Designing a minibinder against a Sphingomonas CcdB family protein

The target is a CcdB family protein from Sphingomonas sp.

Target sequence: MAQFDAVKLRSGEFVVVLQSDLVDYLPTRLVAPLVPIDEAPSKVDRLNPIVTIDGRQYLIAVHLAATVPARQIGPTEMMLRDYDFMIKAALDILISGF

Starting binder: SSPADYADMTAAEKREMIAIYKQNIKTLRANNEKFRAFLLKRAKRAKASGDPEGLSKAEAEETHAFYTRVMERMIKQLRKFIEDNKNA

All structures and binding outcomes here are computed, not measured.

1. The first design is p.Asp5Asn + p.Asn24Arg. Binder Asp5 grazes target Arg10, while Asn24, in the first helix, packs against target Ala66 and Thr67 and hydrogen-bonds to the Thr67 backbone. We'd expect binding to be much weaker than the starting binder's. No reliable complex emerges; arginine may be too long for this close approach, but the replacements are not tested separately.

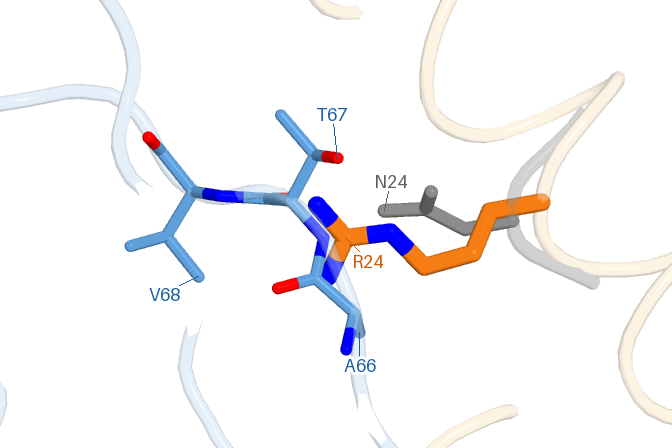
The p.Asn24Arg variant is overlaid on the earlier pose near target Ala66, Thr67 and Val68, with the old side chain gray, the new orange and the target blue. These views use one predicted model apiece and draw its polar contacts as dashes; the text counts only contacts that most of the models share.

2. Next is p.Tyr67Phe, in the binder's second helix, where tyrosine lies against target Asn48, Ala61 and His63. In this model, the replacement appears to improve binding, giving the best design so far. Phenylalanine keeps those contacts and adds target Leu59, probably because a ring without a hydroxyl suits this partly nonpolar site.

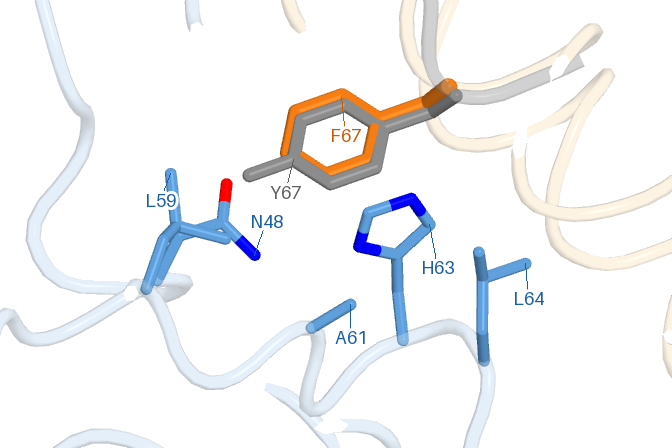
Replacement p.Tyr67Phe is shown with target Asn48, Leu59, Ala61 and His63.

3. In p.Glu53Asn + p.Phe67Lys, the binder changes a loop residue whose backbone hydrogen-bonds to target Lys43, along with the newly placed ring. Predicted binding drops sharply. The complex cannot be modelled confidently, and putting a charge beside target Leu59 and Ala61 is a plausible cause.

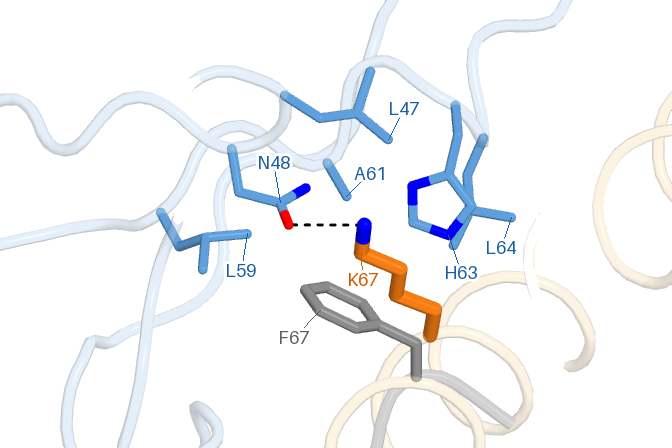
Replacement p.Phe67Lys is shown among target Asn48, Leu59, Ala61 and His63.

4. The pair p.Glu13Arg + p.Phe66Met alters a salt bridge to target Arg71 and a ring covering target Val35, Glu39, Ala40 and Pro41. Expected binding is far weaker than that of the best design so far. Binder Arg13 finds no steady partner, and Met66 reaches only Pro41. Either the reversed charge or the lost ring could be responsible.

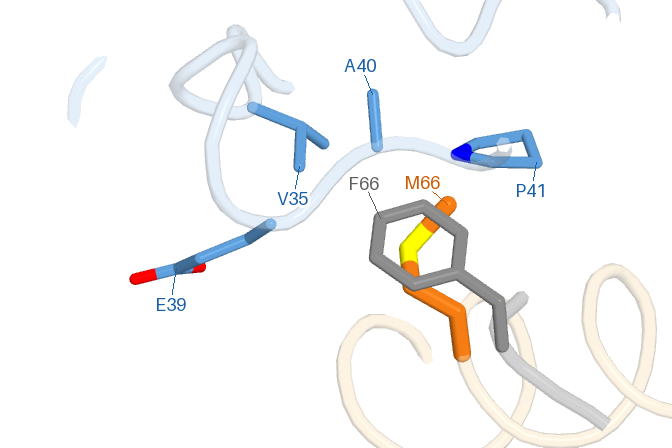
Replacement p.Phe66Met is shown beside target Val35, Glu39, Ala40 and Pro41.

5. Of the binder residues changed in p.Ala12Glu + p.Tyr21Leu + p.Ala65Glu + p.Phe81Trp, only Tyr21 has a steady contact, with target Pro69. The model suggests better binding, and all four are carried forward. Leu21 retains Pro69, Trp81 reaches target Pro69 and Gln72, and neither glutamate engages the target. The larger ring may extend the interface, though its contribution is not isolated.

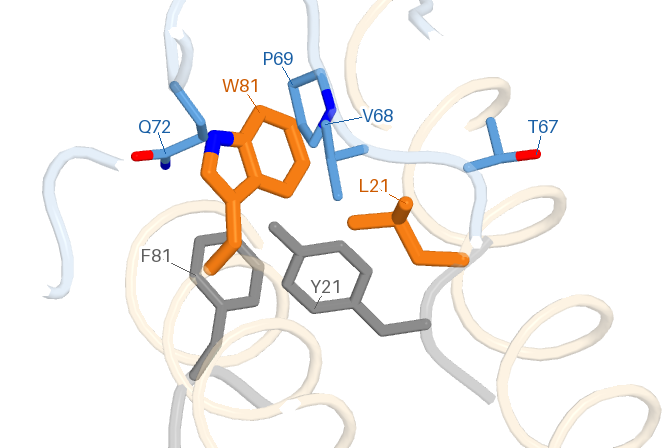
Replacements p.Tyr21Leu and p.Phe81Trp are shown near target Pro69 and Gln72.

6. Replacement p.Phe35Leu acts on a first-helix ring that touches target Asp45, Leu47, His63 and Phe98. If you make it, predicted binding goes down. Leucine keeps only His63 and Phe98, apparently being too small to span the patch.

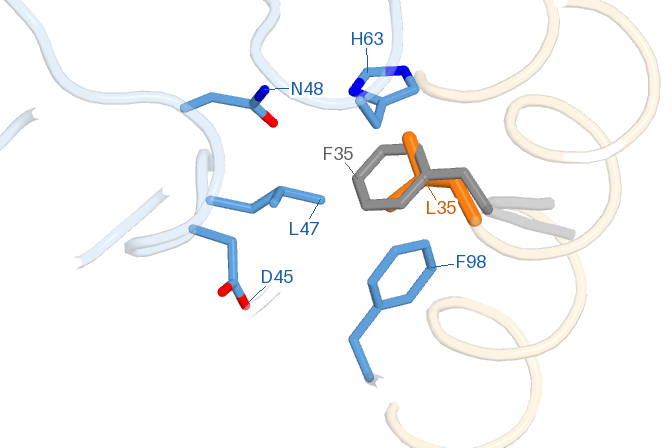
Replacement p.Phe35Leu is shown with target Asp45, Leu47, His63 and Phe98.

7. In p.Ala7Ser + p.Phe67Leu, the binder's alanine brushes target Arg71, and its phenylalanine now contacts target Asn48, Leu59, Ala61, His63 and Leu64. We'd expect weaker binding than from the best design so far. Ser7 makes no steady contact and Leu67 holds only His63, suggesting an underfilled site.

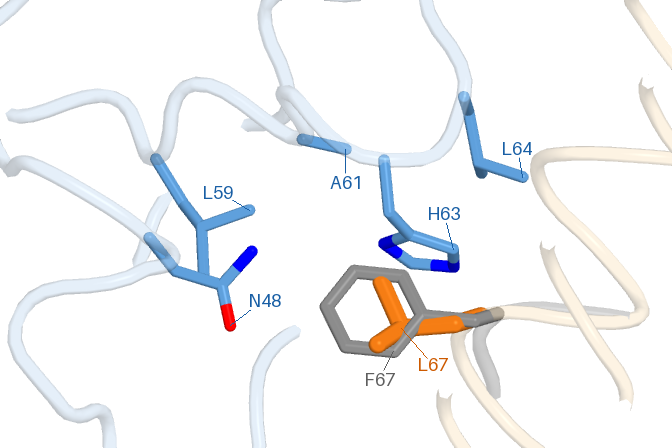
Replacement p.Phe67Leu is shown among target Asn48, Leu59, Ala61, His63 and Leu64.

8. The design p.Met17Lys + p.Leu55Ile + p.Thr63Ile + p.Phe67Leu changes the same ring and three other binder contacts: Met17 with target Pro27, Thr28 and Pro69, Leu55 with target Lys43, and Thr63 with target Pro41. In this model, the binder appears far worse at binding. With no dependable pose, the loss cannot be traced to one replacement.

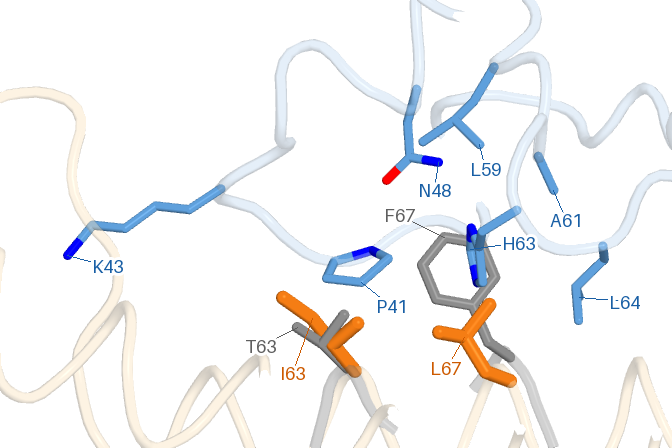
Replacements p.Phe67Leu and p.Thr63Ile are overlaid on the earlier pose near target Pro41, Leu59 and His63.

9. Next comes p.Tyr6Gln + p.Asn31Asp + p.Phe67Pro + p.Arg73Leu. Binder Tyr6 rests on target Arg71 and hydrogen-bonds to its backbone, and Phe67 fills its site by target His63. Asn31 skims target His63 and Phe98, and Arg73 skims target Glu13. Computed binding falls steeply, and the pose is uncertain. Proline is a likely contributor, since it removes the ring and tends to disrupt helices.

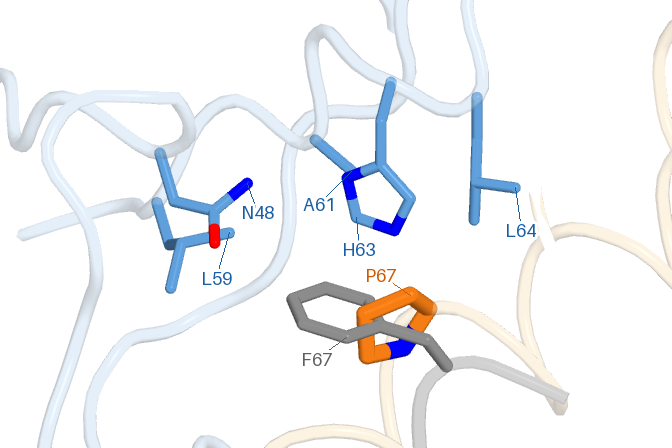
Replacement p.Phe67Pro is overlaid on the earlier pose near target Leu59, Ala61 and His63.

10. In p.Gly54Asp + p.Thr63Leu, the binder's loop glycine makes a backbone hydrogen bond to target Lys43, and its threonine sits on target Pro41. Binding is expected to be weaker than for the best design so far. The hydrogen bond survives and Leu63 adds target Lys43 and Val44, while binder Leu55 leaves Lys43. These contacts do not clearly explain the decline.

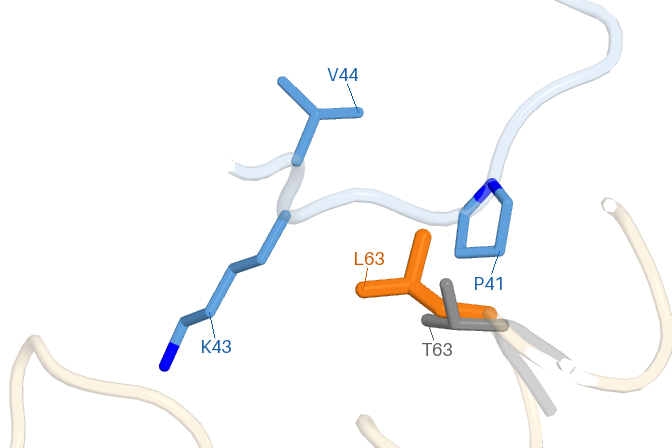
Replacement p.Thr63Leu is shown beside target Pro41, Lys43 and Val44.

11. Now p.Phe67Leu is made alone, at the binder ring lying between target Asn48, Leu59, Ala61, His63 and Leu64. The model makes this a much poorer binder. Leucine retains only His63, and binder Phe38 and Thr63 lose target Asp45 and Pro41, respectively. Hydrophobicity alone seems insufficient without the ring's size and shape.

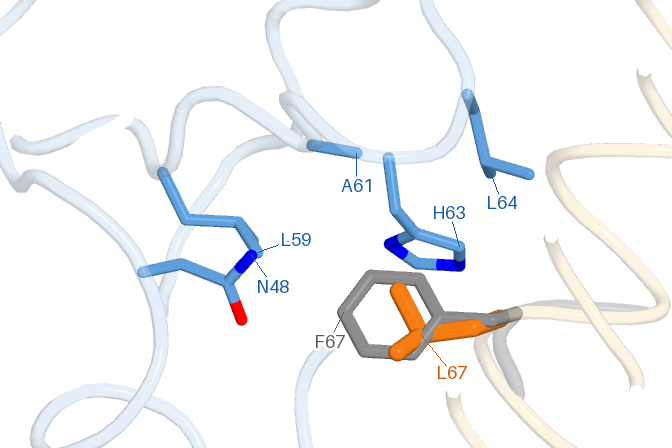
The single replacement p.Phe67Leu is shown with target Asn48, Leu59, Ala61, His63 and Leu64.

12. The pair p.Tyr6Trp + p.Asn24Ser changes the binder residues that pack against, and hydrogen-bond to the backbones of, target Arg71 and Thr67, respectively. Predicted binding goes up, making this the best design so far. Trp6 gives up its hydrogen bond but covers target Pro69, Arg71 and Gln72, while Ser24 keeps the Thr67 bond. Binder Trp81 also gains target Leu9 and Val68. Broader aromatic packing may explain the gain, though serine could contribute.

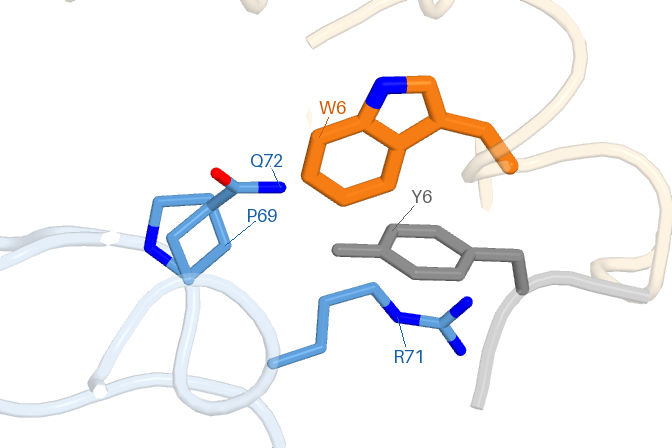
Replacement p.Tyr6Trp is shown by target Pro69, Arg71 and Gln72, with the old binder overlaid on the new pose.

13. Replacement p.Phe67Leu is repeated in this background, where the ring has the same target partners. We'd expect binding to be weaker than that of the best design so far. Leucine again keeps only target His63, and binder Phe35, Phe38 and Arg42 all lose target Asp45. The ring may help seat the neighboring helix too.

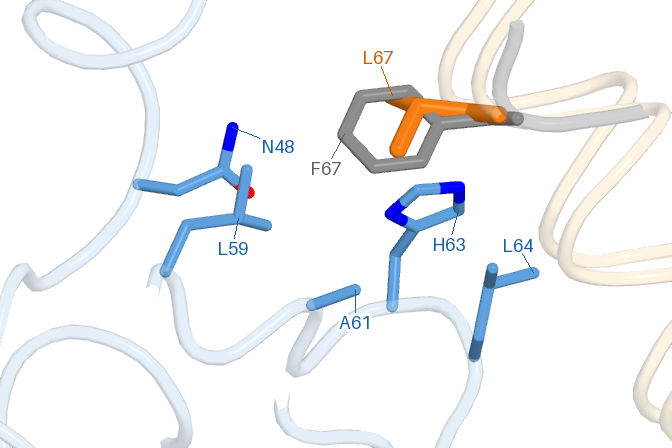
Replacement p.Phe67Leu is shown against target Asn48, Leu59, Ala61, His63 and Leu64.

14. The design p.Asn31His + p.Phe38Leu + p.Thr63Ala + p.Phe67Leu again replaces that ring. Binder Asn31 lightly touches target His63, Leu94 and Phe98; Phe38 lies on target Asp45 and Phe98, and Thr63 on target Pro41. In this model, binding appears worse. Leu38 has no steady contact, His31 and Ala63 only graze the target, and Leu67 keeps just His63. The smaller side chains probably leave gaps.

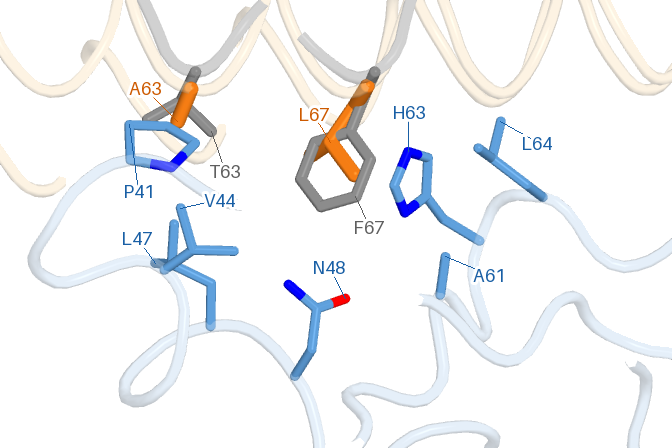
Replacements p.Phe67Leu and p.Thr63Ala are shown near target Pro41, Val44 and His63.

15. With p.Phe35Met + p.Phe67Lys, both binder rings flanking target His63 are replaced. Predicted binding goes down sharply. Met35 keeps its contacts except target Asp45. Lys67 hydrogen-bonds to target Asn48 but abandons Leu59, Ala61 and Leu64, so the new bond seems poor compensation for lost packing.

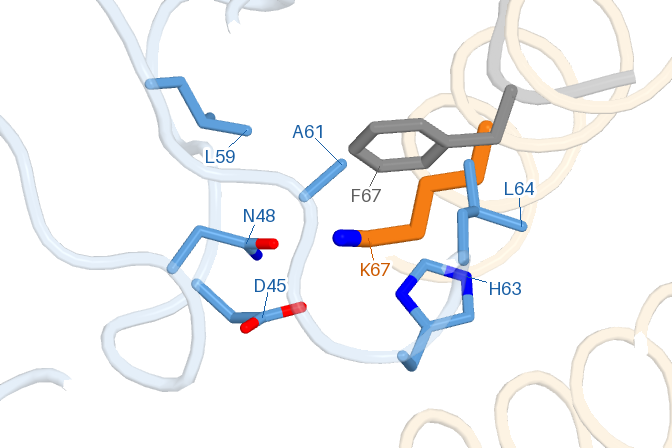
Replacement p.Phe67Lys is shown with target Asn48, Leu59, His63 and Leu64.

16. Next is p.Asp8Asn + p.Phe35Glu + p.Glu53Arg + p.Met71Val. Binder Asp8 forms a salt bridge with target Arg71, Phe35 spans the patch around target Leu47, Glu53 brushes target Lys43, and Met71 meets target Leu64. We'd expect far weaker binding than from the best design so far. Val71 keeps Leu64 and the Arg53 backbone bonds to Lys43, but the salt bridge disappears and Glu35 sits near target Asp45. Charge repulsion probably compounds the loss of the ring.

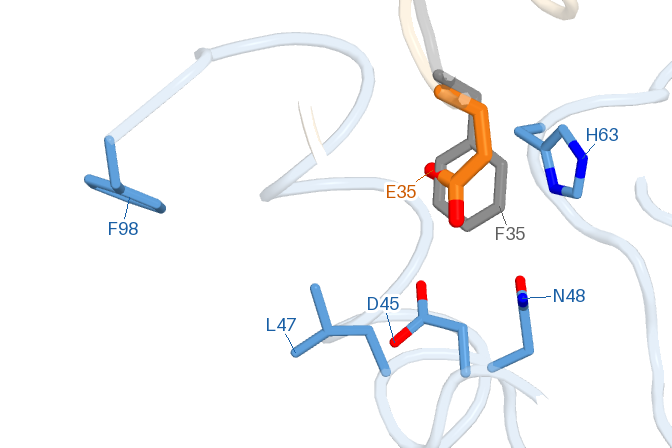
Replacement p.Phe35Glu is shown near target Asp45, Leu47, His63 and Phe98.

17. Replacement p.Glu59Asp shortens a second-helix side chain that packs against target Lys43 and forms a salt bridge with it. Modelled binding appears no better or worse, and the best design so far stands. Aspartate hardly reaches the lysine, suggesting that this bridge contributes little.

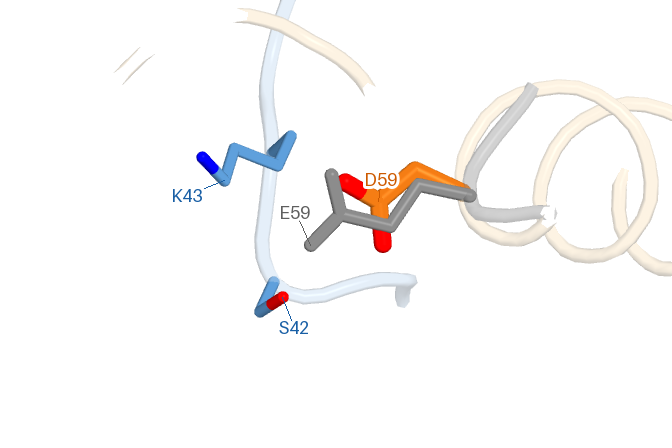
Replacement p.Glu59Asp is shown beside target Ser42 and Lys43.

18. In p.Ser24Thr + p.Leu28Ile + p.Glu59Val + p.Thr63Val, the original binder residues contact, in order, target Thr67, Leu64 with Ala66, Lys43, and Pro41. Predicted binding stays about level, and the replacements are not kept. Thr24 loses the hydrogen bond but adds target Ala66, Val59 loses the salt bridge, and the other packing persists. These positions seem to tolerate modest changes in shape.

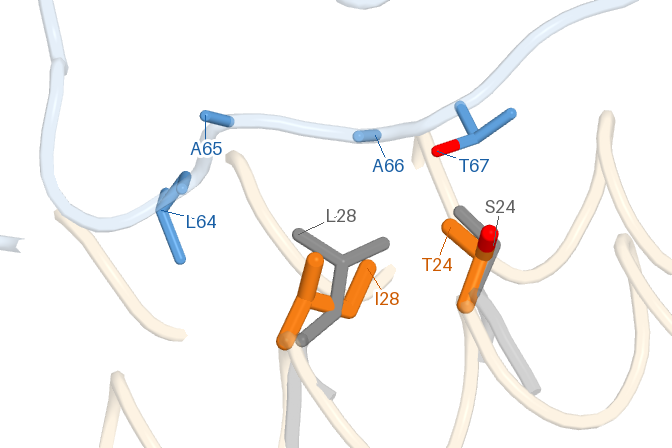
Replacements p.Leu28Ile and p.Ser24Thr are shown along target Leu64, Ala66 and Thr67.

The best overall is design 12, which carries p.Tyr6Trp + p.Ala12Glu + p.Tyr21Leu + p.Asn24Ser + p.Ala65Glu + p.Tyr67Phe + p.Phe81Trp. Its modelled interface is confident, and it is predicted to bind far better than the starting binder.

Final sequence: SSPADWADMTAEEKREMIAILKQSIKTLRANNEKFRAFLLKRAKRAKASGDPEGLSKAEAEETHEFFTRVMERMIKQLRKWIEDNKNA

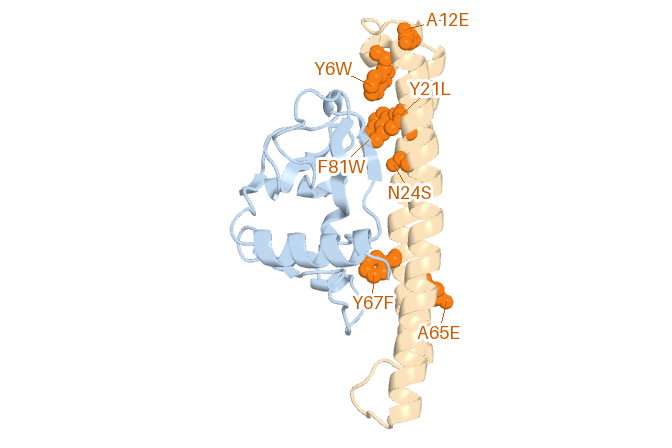
The final complex shows the target in pale blue, the binder in pale orange and side chains that differ from the start as orange spheres.

The predictions favor broad aromatic packing on this target. The clearest preferences are for phenylalanine at binder position 67, against target Leu59, Ala61 and His63, and at 35, across target Leu47, His63 and Phe98. Combined replacements lend more tentative support to Phe38 and Phe66, to tryptophans at 6 and 81 around target Pro69 and Gln72, and to acidic residues near target Arg71. Compact side chains suit binder positions 24 and 63, while the salt bridge from 59 seems dispensable. The predictions argue against shrinking the rings at 35 and 67, putting a charge at either position, or placing proline at 67.